# Side-chain replacements in a minibinder against a nucleotidyltransferase domain

The starting design was a 66-residue helical minibinder that laid its first and third helices against the target, a polymerase beta nucleotidyltransferase domain-containing protein from the PVC group.

Target sequence: MSVNLDKLPQAVEALVRLGARRVILFGSAAECPEKANDIDLAVEGIPDSRILDADVELMKILECPFDLVSRDMSPRFYDIVRDYGRVLHG

Starting binder sequence: MEDELKELRRNLRKFLNAIYKNGPDAISPETFEELVKSLKKFAERNPEYKEAIEKILEVLIKLFKQ

Folding the sequences together gives this model.
Amino acid sequence: MSVNLDKLPQAVEALVRLGARRVILFGSAAECPEKANDIDLAVEGIPDSRILDADVELMKILECPFDLVSRDMSPRFYDIVRDYGRVLHG
Amino acid sequence: MEDELKELRRNLRKFLNAIYKNGPDAISPETFEELVKSLKKFAERNPEYKEAIEKILEVLIKLFKQ
């Protein structure tokens, strides 16, 4: 299974509609897109009450392995990712 | 509650990623049924997430039965 990087702009747009002020790509897709097997995203601005809605959107859009990290739920991990990741929005 | 939501999301992601990487046969029917039960129990305990959980279940059923 290859990752669907062509869908990444759609995923970012959906996250922004749900309240994301910043979207960061991290992990293998950020470091070596040609060899990536999953898409790892981190967001800030989406409240916990809407995080499952964000998961649903990504499940529908990406159709490949992914992870979504929220600053509100995992603030220490998010801060680390912010330093290393590639900012896609915000 | 926050820990329960984190655990649910972790288990959901493991399930989805296993199917996308290895196909639906990588997951036993028993493991699928356990995930469905845990999602329904979470929605019962947390009604504000009920609609999102229902959408998640729809996607999971399609993926498992593909």

The binder's first helix ran from target Met73, past the acidic Asp55 and Asp67, to the loop containing Pro65. Its third helix covered Leu52, Val56 and Met59 on a target helix. All structures and binding effects described here were computed, and experiments might show otherwise. Each design made replacements in the best binder so far, called the parent, and was compared with it.

## The first helix and adjoining contacts

The first design changed leucine 5 to glutamate, arginine 9 to lysine and arginine 13 to glutamate. The result was much poorer predicted binding. No reliable pose emerged. In the parent, Leu5 had rested on target Leu52 and Met73, both arginines had formed salt bridges with target Asp55, and Arg13 also paired with target Asp67. Adding negative charge beside these greasy and acidic surfaces was plausibly costly.

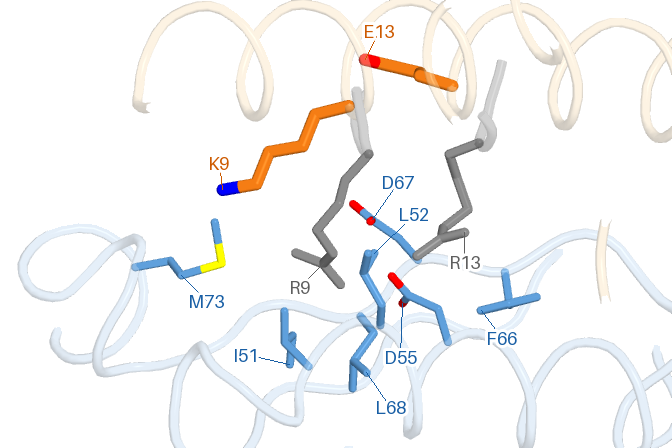
Arginine 9 to lysine and arginine 13 to glutamate, overlaid on the parent's pose near target Asp55 and Asp67, with old side chains gray, new ones orange and target residues blue. These views use one predicted model apiece and draw its polar contacts as dashes; the description keeps to bonds found in a majority of the models.

Leucine 5 to methionine, leucine 12 to valine and leucine 60 to arginine together signalled a possible large loss of affinity in the model. The complex could not be placed with confidence. Binder Leu12 and Leu60 had only grazed target Met59, so the old contacts offered little explanation.

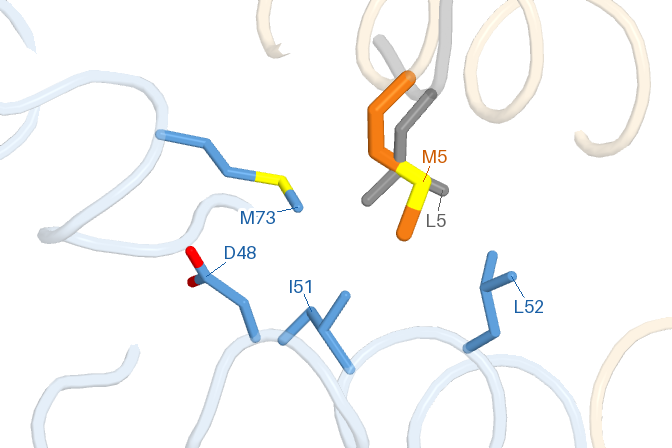
Leucine 5 to methionine, with target Ile51, Leu52 and Met73.

Introducing arginine 9 to tyrosine, leucine 12 to isoleucine and asparagine 17 to histidine sharply decreased predicted affinity. Again the pose was uncertain. Binder Asn17 had hydrogen-bonded to the backbone of target Phe66, and Arg9 to that of target Leu68. Tyrosine also lacks the charge for Arg9's salt bridge, a possible contributor.

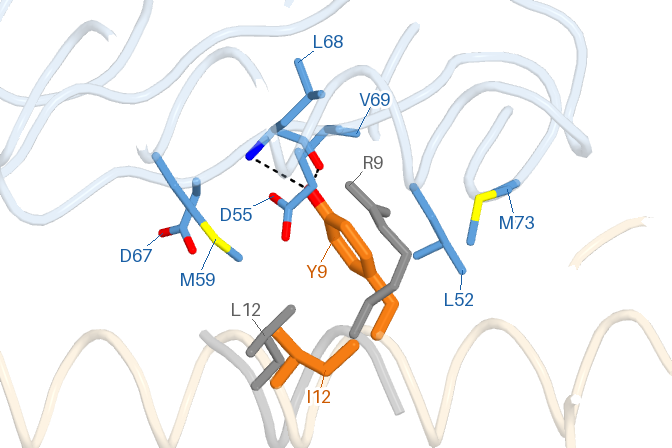
Arginine 9 to tyrosine and leucine 12 to isoleucine, with target Asp55, Met59 and Leu68.

Under tyrosine 20 to histidine, alanine 52 to leucine and isoleucine 53 to leucine, modelled affinity went down steeply. Binder His20 retained the target's Glu63–Pro65 loop but lost target Met1. The larger residue 52 reached target Asp53 and Val56, while residue 53 nearly left target Leu52. Binder Lys55 and Ile56 also lost packing, suggesting a disturbed fit of the third helix.

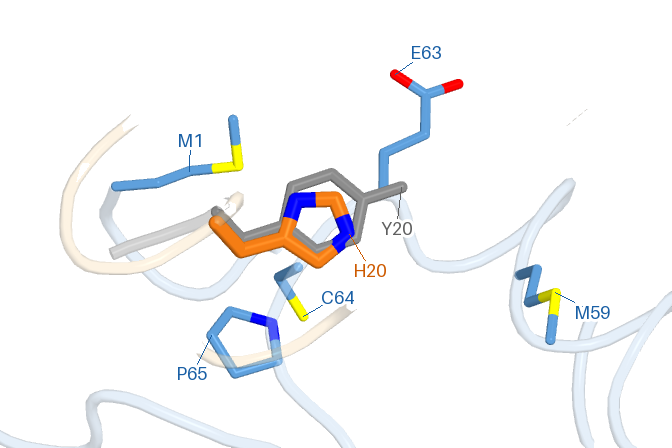
Tyrosine 20 to histidine, with target Met1, Glu63, Cys64 and Pro65.

Arginine 9 to valine was tried with tyrosine 20 to isoleucine; binding dropped greatly, according to the model. No dependable pose was found. Valine has neither arginine's reach nor its charge, and isoleucine offers no flat ring to target Pro65, so either replacement could have mattered.

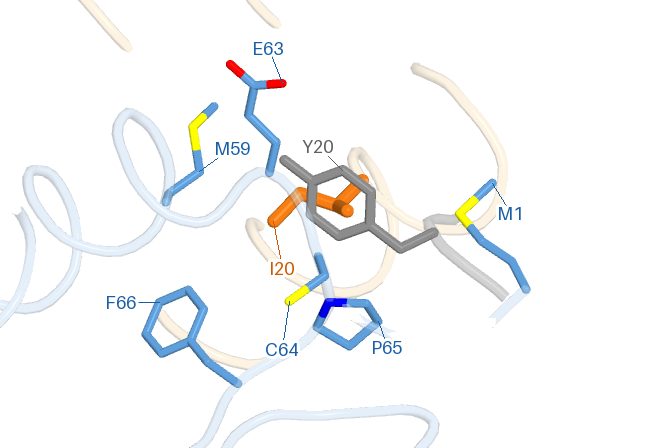
Tyrosine 20 to isoleucine, with target Glu63, Cys64 and Pro65.

## The rim and the acidic centre

The design with lysine 21 to histidine and tyrosine 49 to histidine was expected to bind more tightly than the parent. Both replacements were carried forward. Binder His21 still touched target Pro65, and His49 stayed on target Ser49 and Leu52, without tyrosine's hydrogen bond to the target Asp48 backbone. Binder Asn17 lost its hydrogen bond and packing, but Leu5, Leu12 and Leu16 gained packing on target Ile51, Met59 and Phe66, respectively. The benefit may have come from closer seating of the first helix.

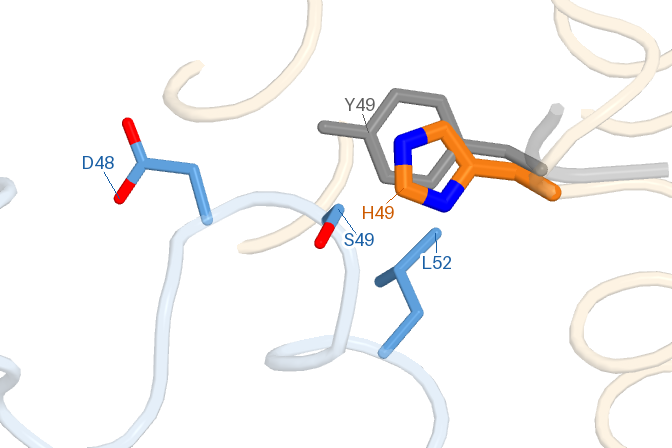
Tyrosine 49 to histidine, with target Asp48, Ser49 and Leu52.

For lysine 6 to isoleucine and arginine 13 to lysine, the upshot was essentially unaffected predicted binding. The parent was kept. Binder Ile6 lay against target Met73 without the former backbone hydrogen bond. Lys13 gave up target Asp55 and Phe66 but preserved the salt bridge to Asp67, suggesting that positive charge there was sufficient.

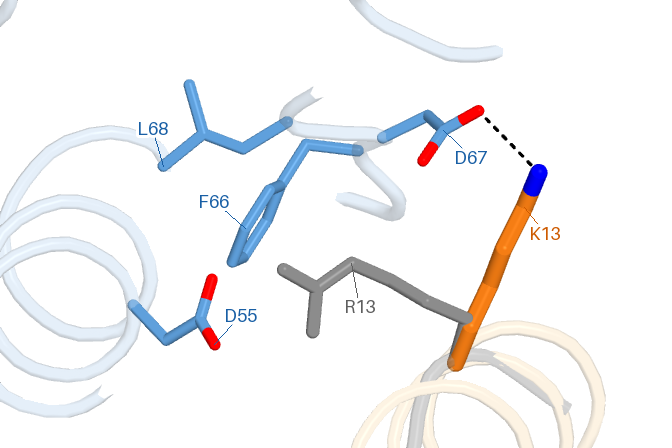
Arginine 13 to lysine, with target Asp55, Phe66 and Asp67.

Aspartate 3 to arginine, asparagine 17 to lysine and valine 59 to isoleucine pointed to a possible gain in computed affinity. This design became the parent. Binder Lys17 packed on target Pro65, which asparagine had only brushed, and the larger Ile59 reached target Lys60 as well as Met59. Binder Arg3 made no lasting contact, although its charge may have suited the acidic target face.

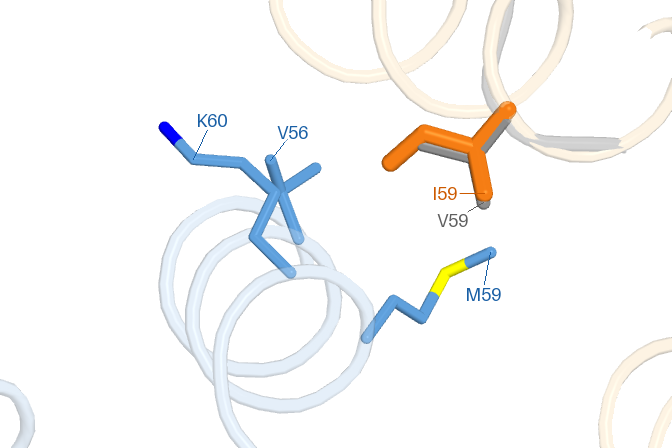
Valine 59 to isoleucine, with target Val56, Met59 and Lys60.

Introducing arginine 13 to aspartate, lysine 17 to tyrosine and tyrosine 20 to phenylalanine greatly decreased modelled affinity. Binder Phe20 kept its loop contacts and added target Met1, but Tyr17 scarcely met target Pro65. Binder Asp13 lost the salt bridges and put negative charge beside target Asp67. Repulsion was a likely contributor, consistent with the earlier glutamate and lysine results.

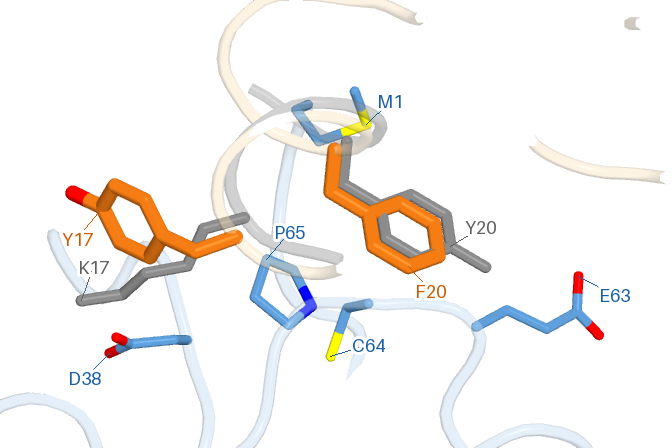
Tyrosine 20 to phenylalanine and lysine 17 to tyrosine, with target Met1, Glu63, Cys64 and Pro65.

## The amino terminus and the surface around target Leu52

Under methionine 1 to serine, glutamate 2 to arginine and leucine 12 to isoleucine, predicted affinity went up. All were carried forward. Binder Glu2 had barely reached target Met73; Arg2 packed against it, formed a salt bridge with target Asp48 and hydrogen-bonded to the target Asp72 backbone. Binder Leu5 and Ile56 also gained packing. Ser1 made no steady contact and Ile12 eased away from target Met59, making the charge reversal the likeliest explanation, though it was not tested alone.

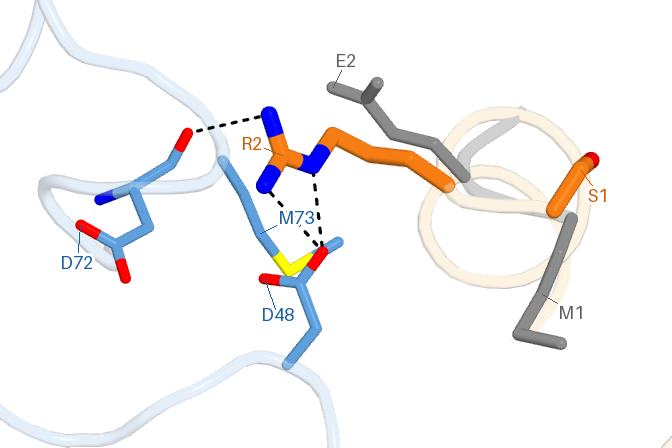
Glutamate 2 to arginine and methionine 1 to serine, with target Asp48, Asp72 and Met73.

Arginine 2 to lysine was tried with lysine 17 to arginine; modelled binding held about steady. Binder Lys2 reproduced arginine's contacts, while Arg17 stayed on target Pro65 and added a salt bridge to target Asp38. Either basic side chain seemed acceptable at both positions, and the parent was retained.

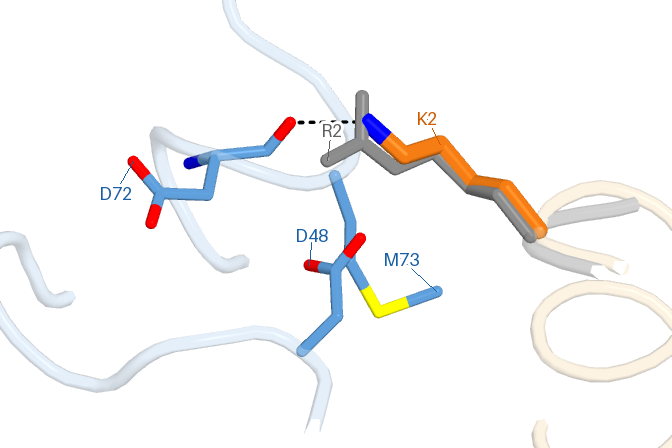
Arginine 2 to lysine, with target Asp48, Asp72 and Met73.

The design with leucine 5 to histidine, alanine 52 to arginine and isoleucine 53 to valine was expected to bind less tightly than the parent. Binder His5 lost target Asp48 and Ile51, and the shorter Val53 no longer reached target Leu52. Binder Arg52 gained a salt bridge to target Asp53 and a hydrogen bond to the target Ser49 backbone, which apparently did not offset the reduced packing.

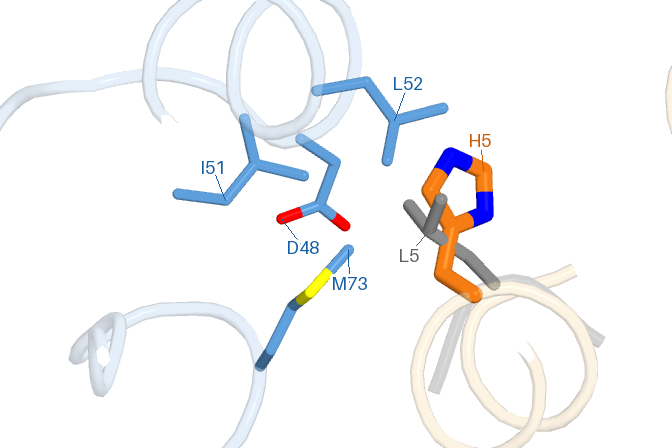
Leucine 5 to histidine, with target Asp48, Ile51, Leu52 and Met73.

For arginine 9 to serine, histidine 21 to phenylalanine and isoleucine 53 to lysine, the outcome was poorer predicted binding. Binder Ser9 hydrogen-bonded to target Asp55 but lacked arginine's charge and its packing on target Ile51, Leu52 and Met73. Phe21 touched target Asn37 but lost histidine's hydrogen bond to target Asp38, and Lys53 withdrew from target Leu52. Each loss may have contributed.

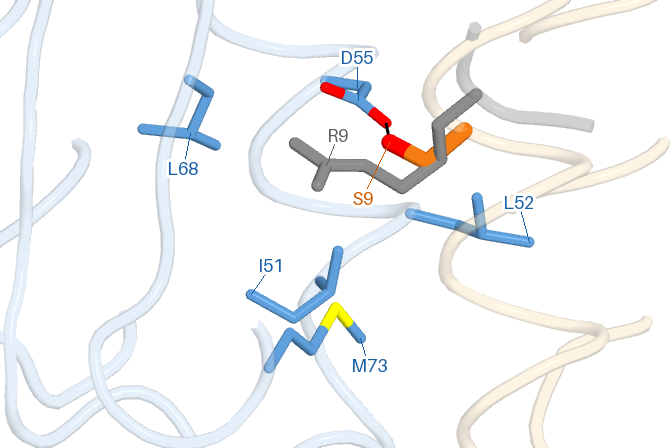
Arginine 9 to serine, with target Ile51, Leu52, Asp55, Leu68 and Met73.

## The periphery and the face around target Met59

Asparagine 46 to histidine, phenylalanine 64 to tyrosine and lysine 65 to asparagine registered as probably neutral for computed affinity. None of these binder positions steadily touched the target before or after, and the replacements were not adopted.

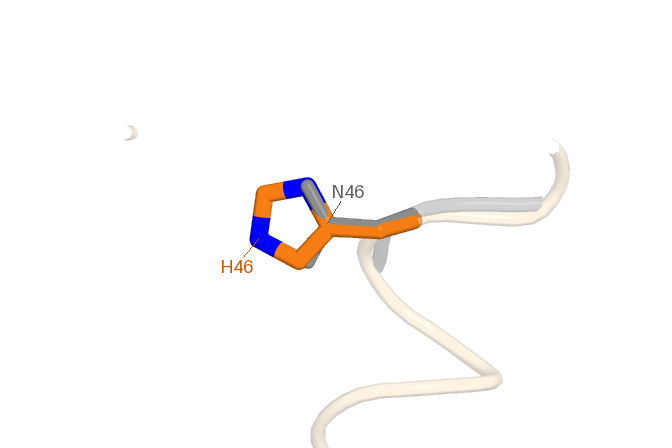
Asparagine 46 to histidine, with no target residue near enough to draw.

Introducing lysine 6 to phenylalanine and isoleucine 59 to leucine left predicted affinity roughly unchanged. Binder Phe6, like isoleucine earlier, covered target Met73 without the hydrogen bond, which thus seemed dispensable. Binder Leu59 packed on target Met59 and Lys60, much as isoleucine had. The parent stayed.

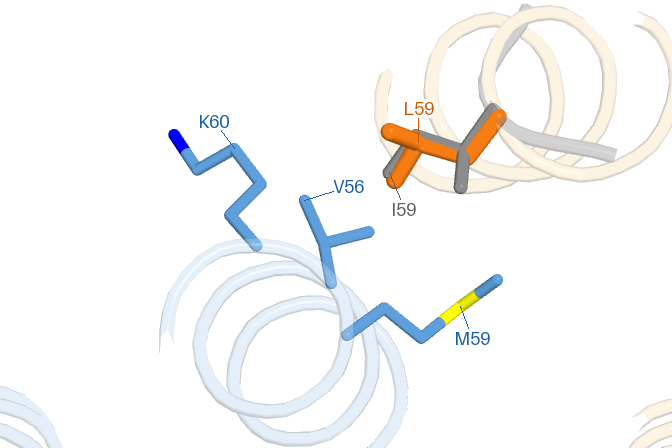
Isoleucine 59 to leucine, with target Val56, Met59 and Lys60.

Under arginine 9 to glutamine, leucine 16 to asparagine and tyrosine 20 to proline, modelled affinity fell sharply. Binder Gln9 touched target Ile51 and hydrogen-bonded to Asp55 but lost arginine's other contacts. Polar Asn16 hardly met target Met59 and Phe66. Pro20 left the target loop altogether and, as proline often does, may have strained its helix.

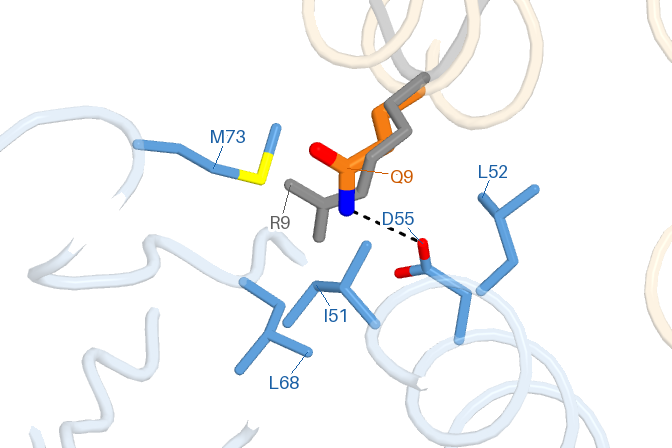
Arginine 9 to glutamine, with target Ile51, Leu52, Asp55, Leu68 and Met73.

## The complete interface

The best design combined Ser1, Arg2, Arg3, Ile12, Lys17, His21, His49 and Ile59. It was predicted to bind far better than the starting design, with a confidently modelled interface.

Final binder sequence: SRRELKELRRNIRKFLKAIYHNGPDAISPETFEELVKSLKKFAERNPEHKEAIEKILEILIKLFKQ

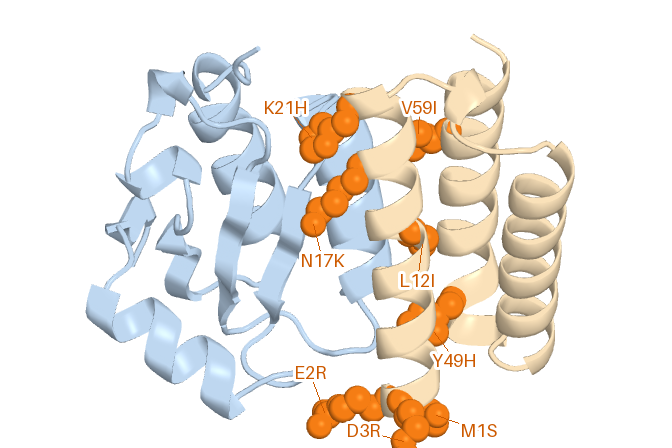
The whole final complex, with the target pale blue, the binder pale orange and side chains that differ from the start as orange spheres.

The predictions favored positive charge along the binder's first helix: arginine or lysine at position 2 for target Asp48 and at 13 for target Asp67, and arginine at 9, whose long side chain combined packing with a salt bridge to target Asp55. They also favored nonpolar cover from binder Leu5, Leu16, Ile53, Ile56 and isoleucine or leucine at 59 over the target's Ile51, Leu52, Val56, Met59 and Phe66. At the rim, the preferred binder residues were Tyr20, a basic residue at 17 and His21 around target Pro65, and His49 beside target Leu52. Position 6 tolerated either lysine or a hydrophobic side chain on target Met73.

Designs fared worse in the predictions when they made binder position 13 acidic, enlarged Ala52, put polar groups at 5 or 16, or replaced Arg9, Tyr20 or Ile53. Because replacements always came in groups, these individual preferences remained inferences.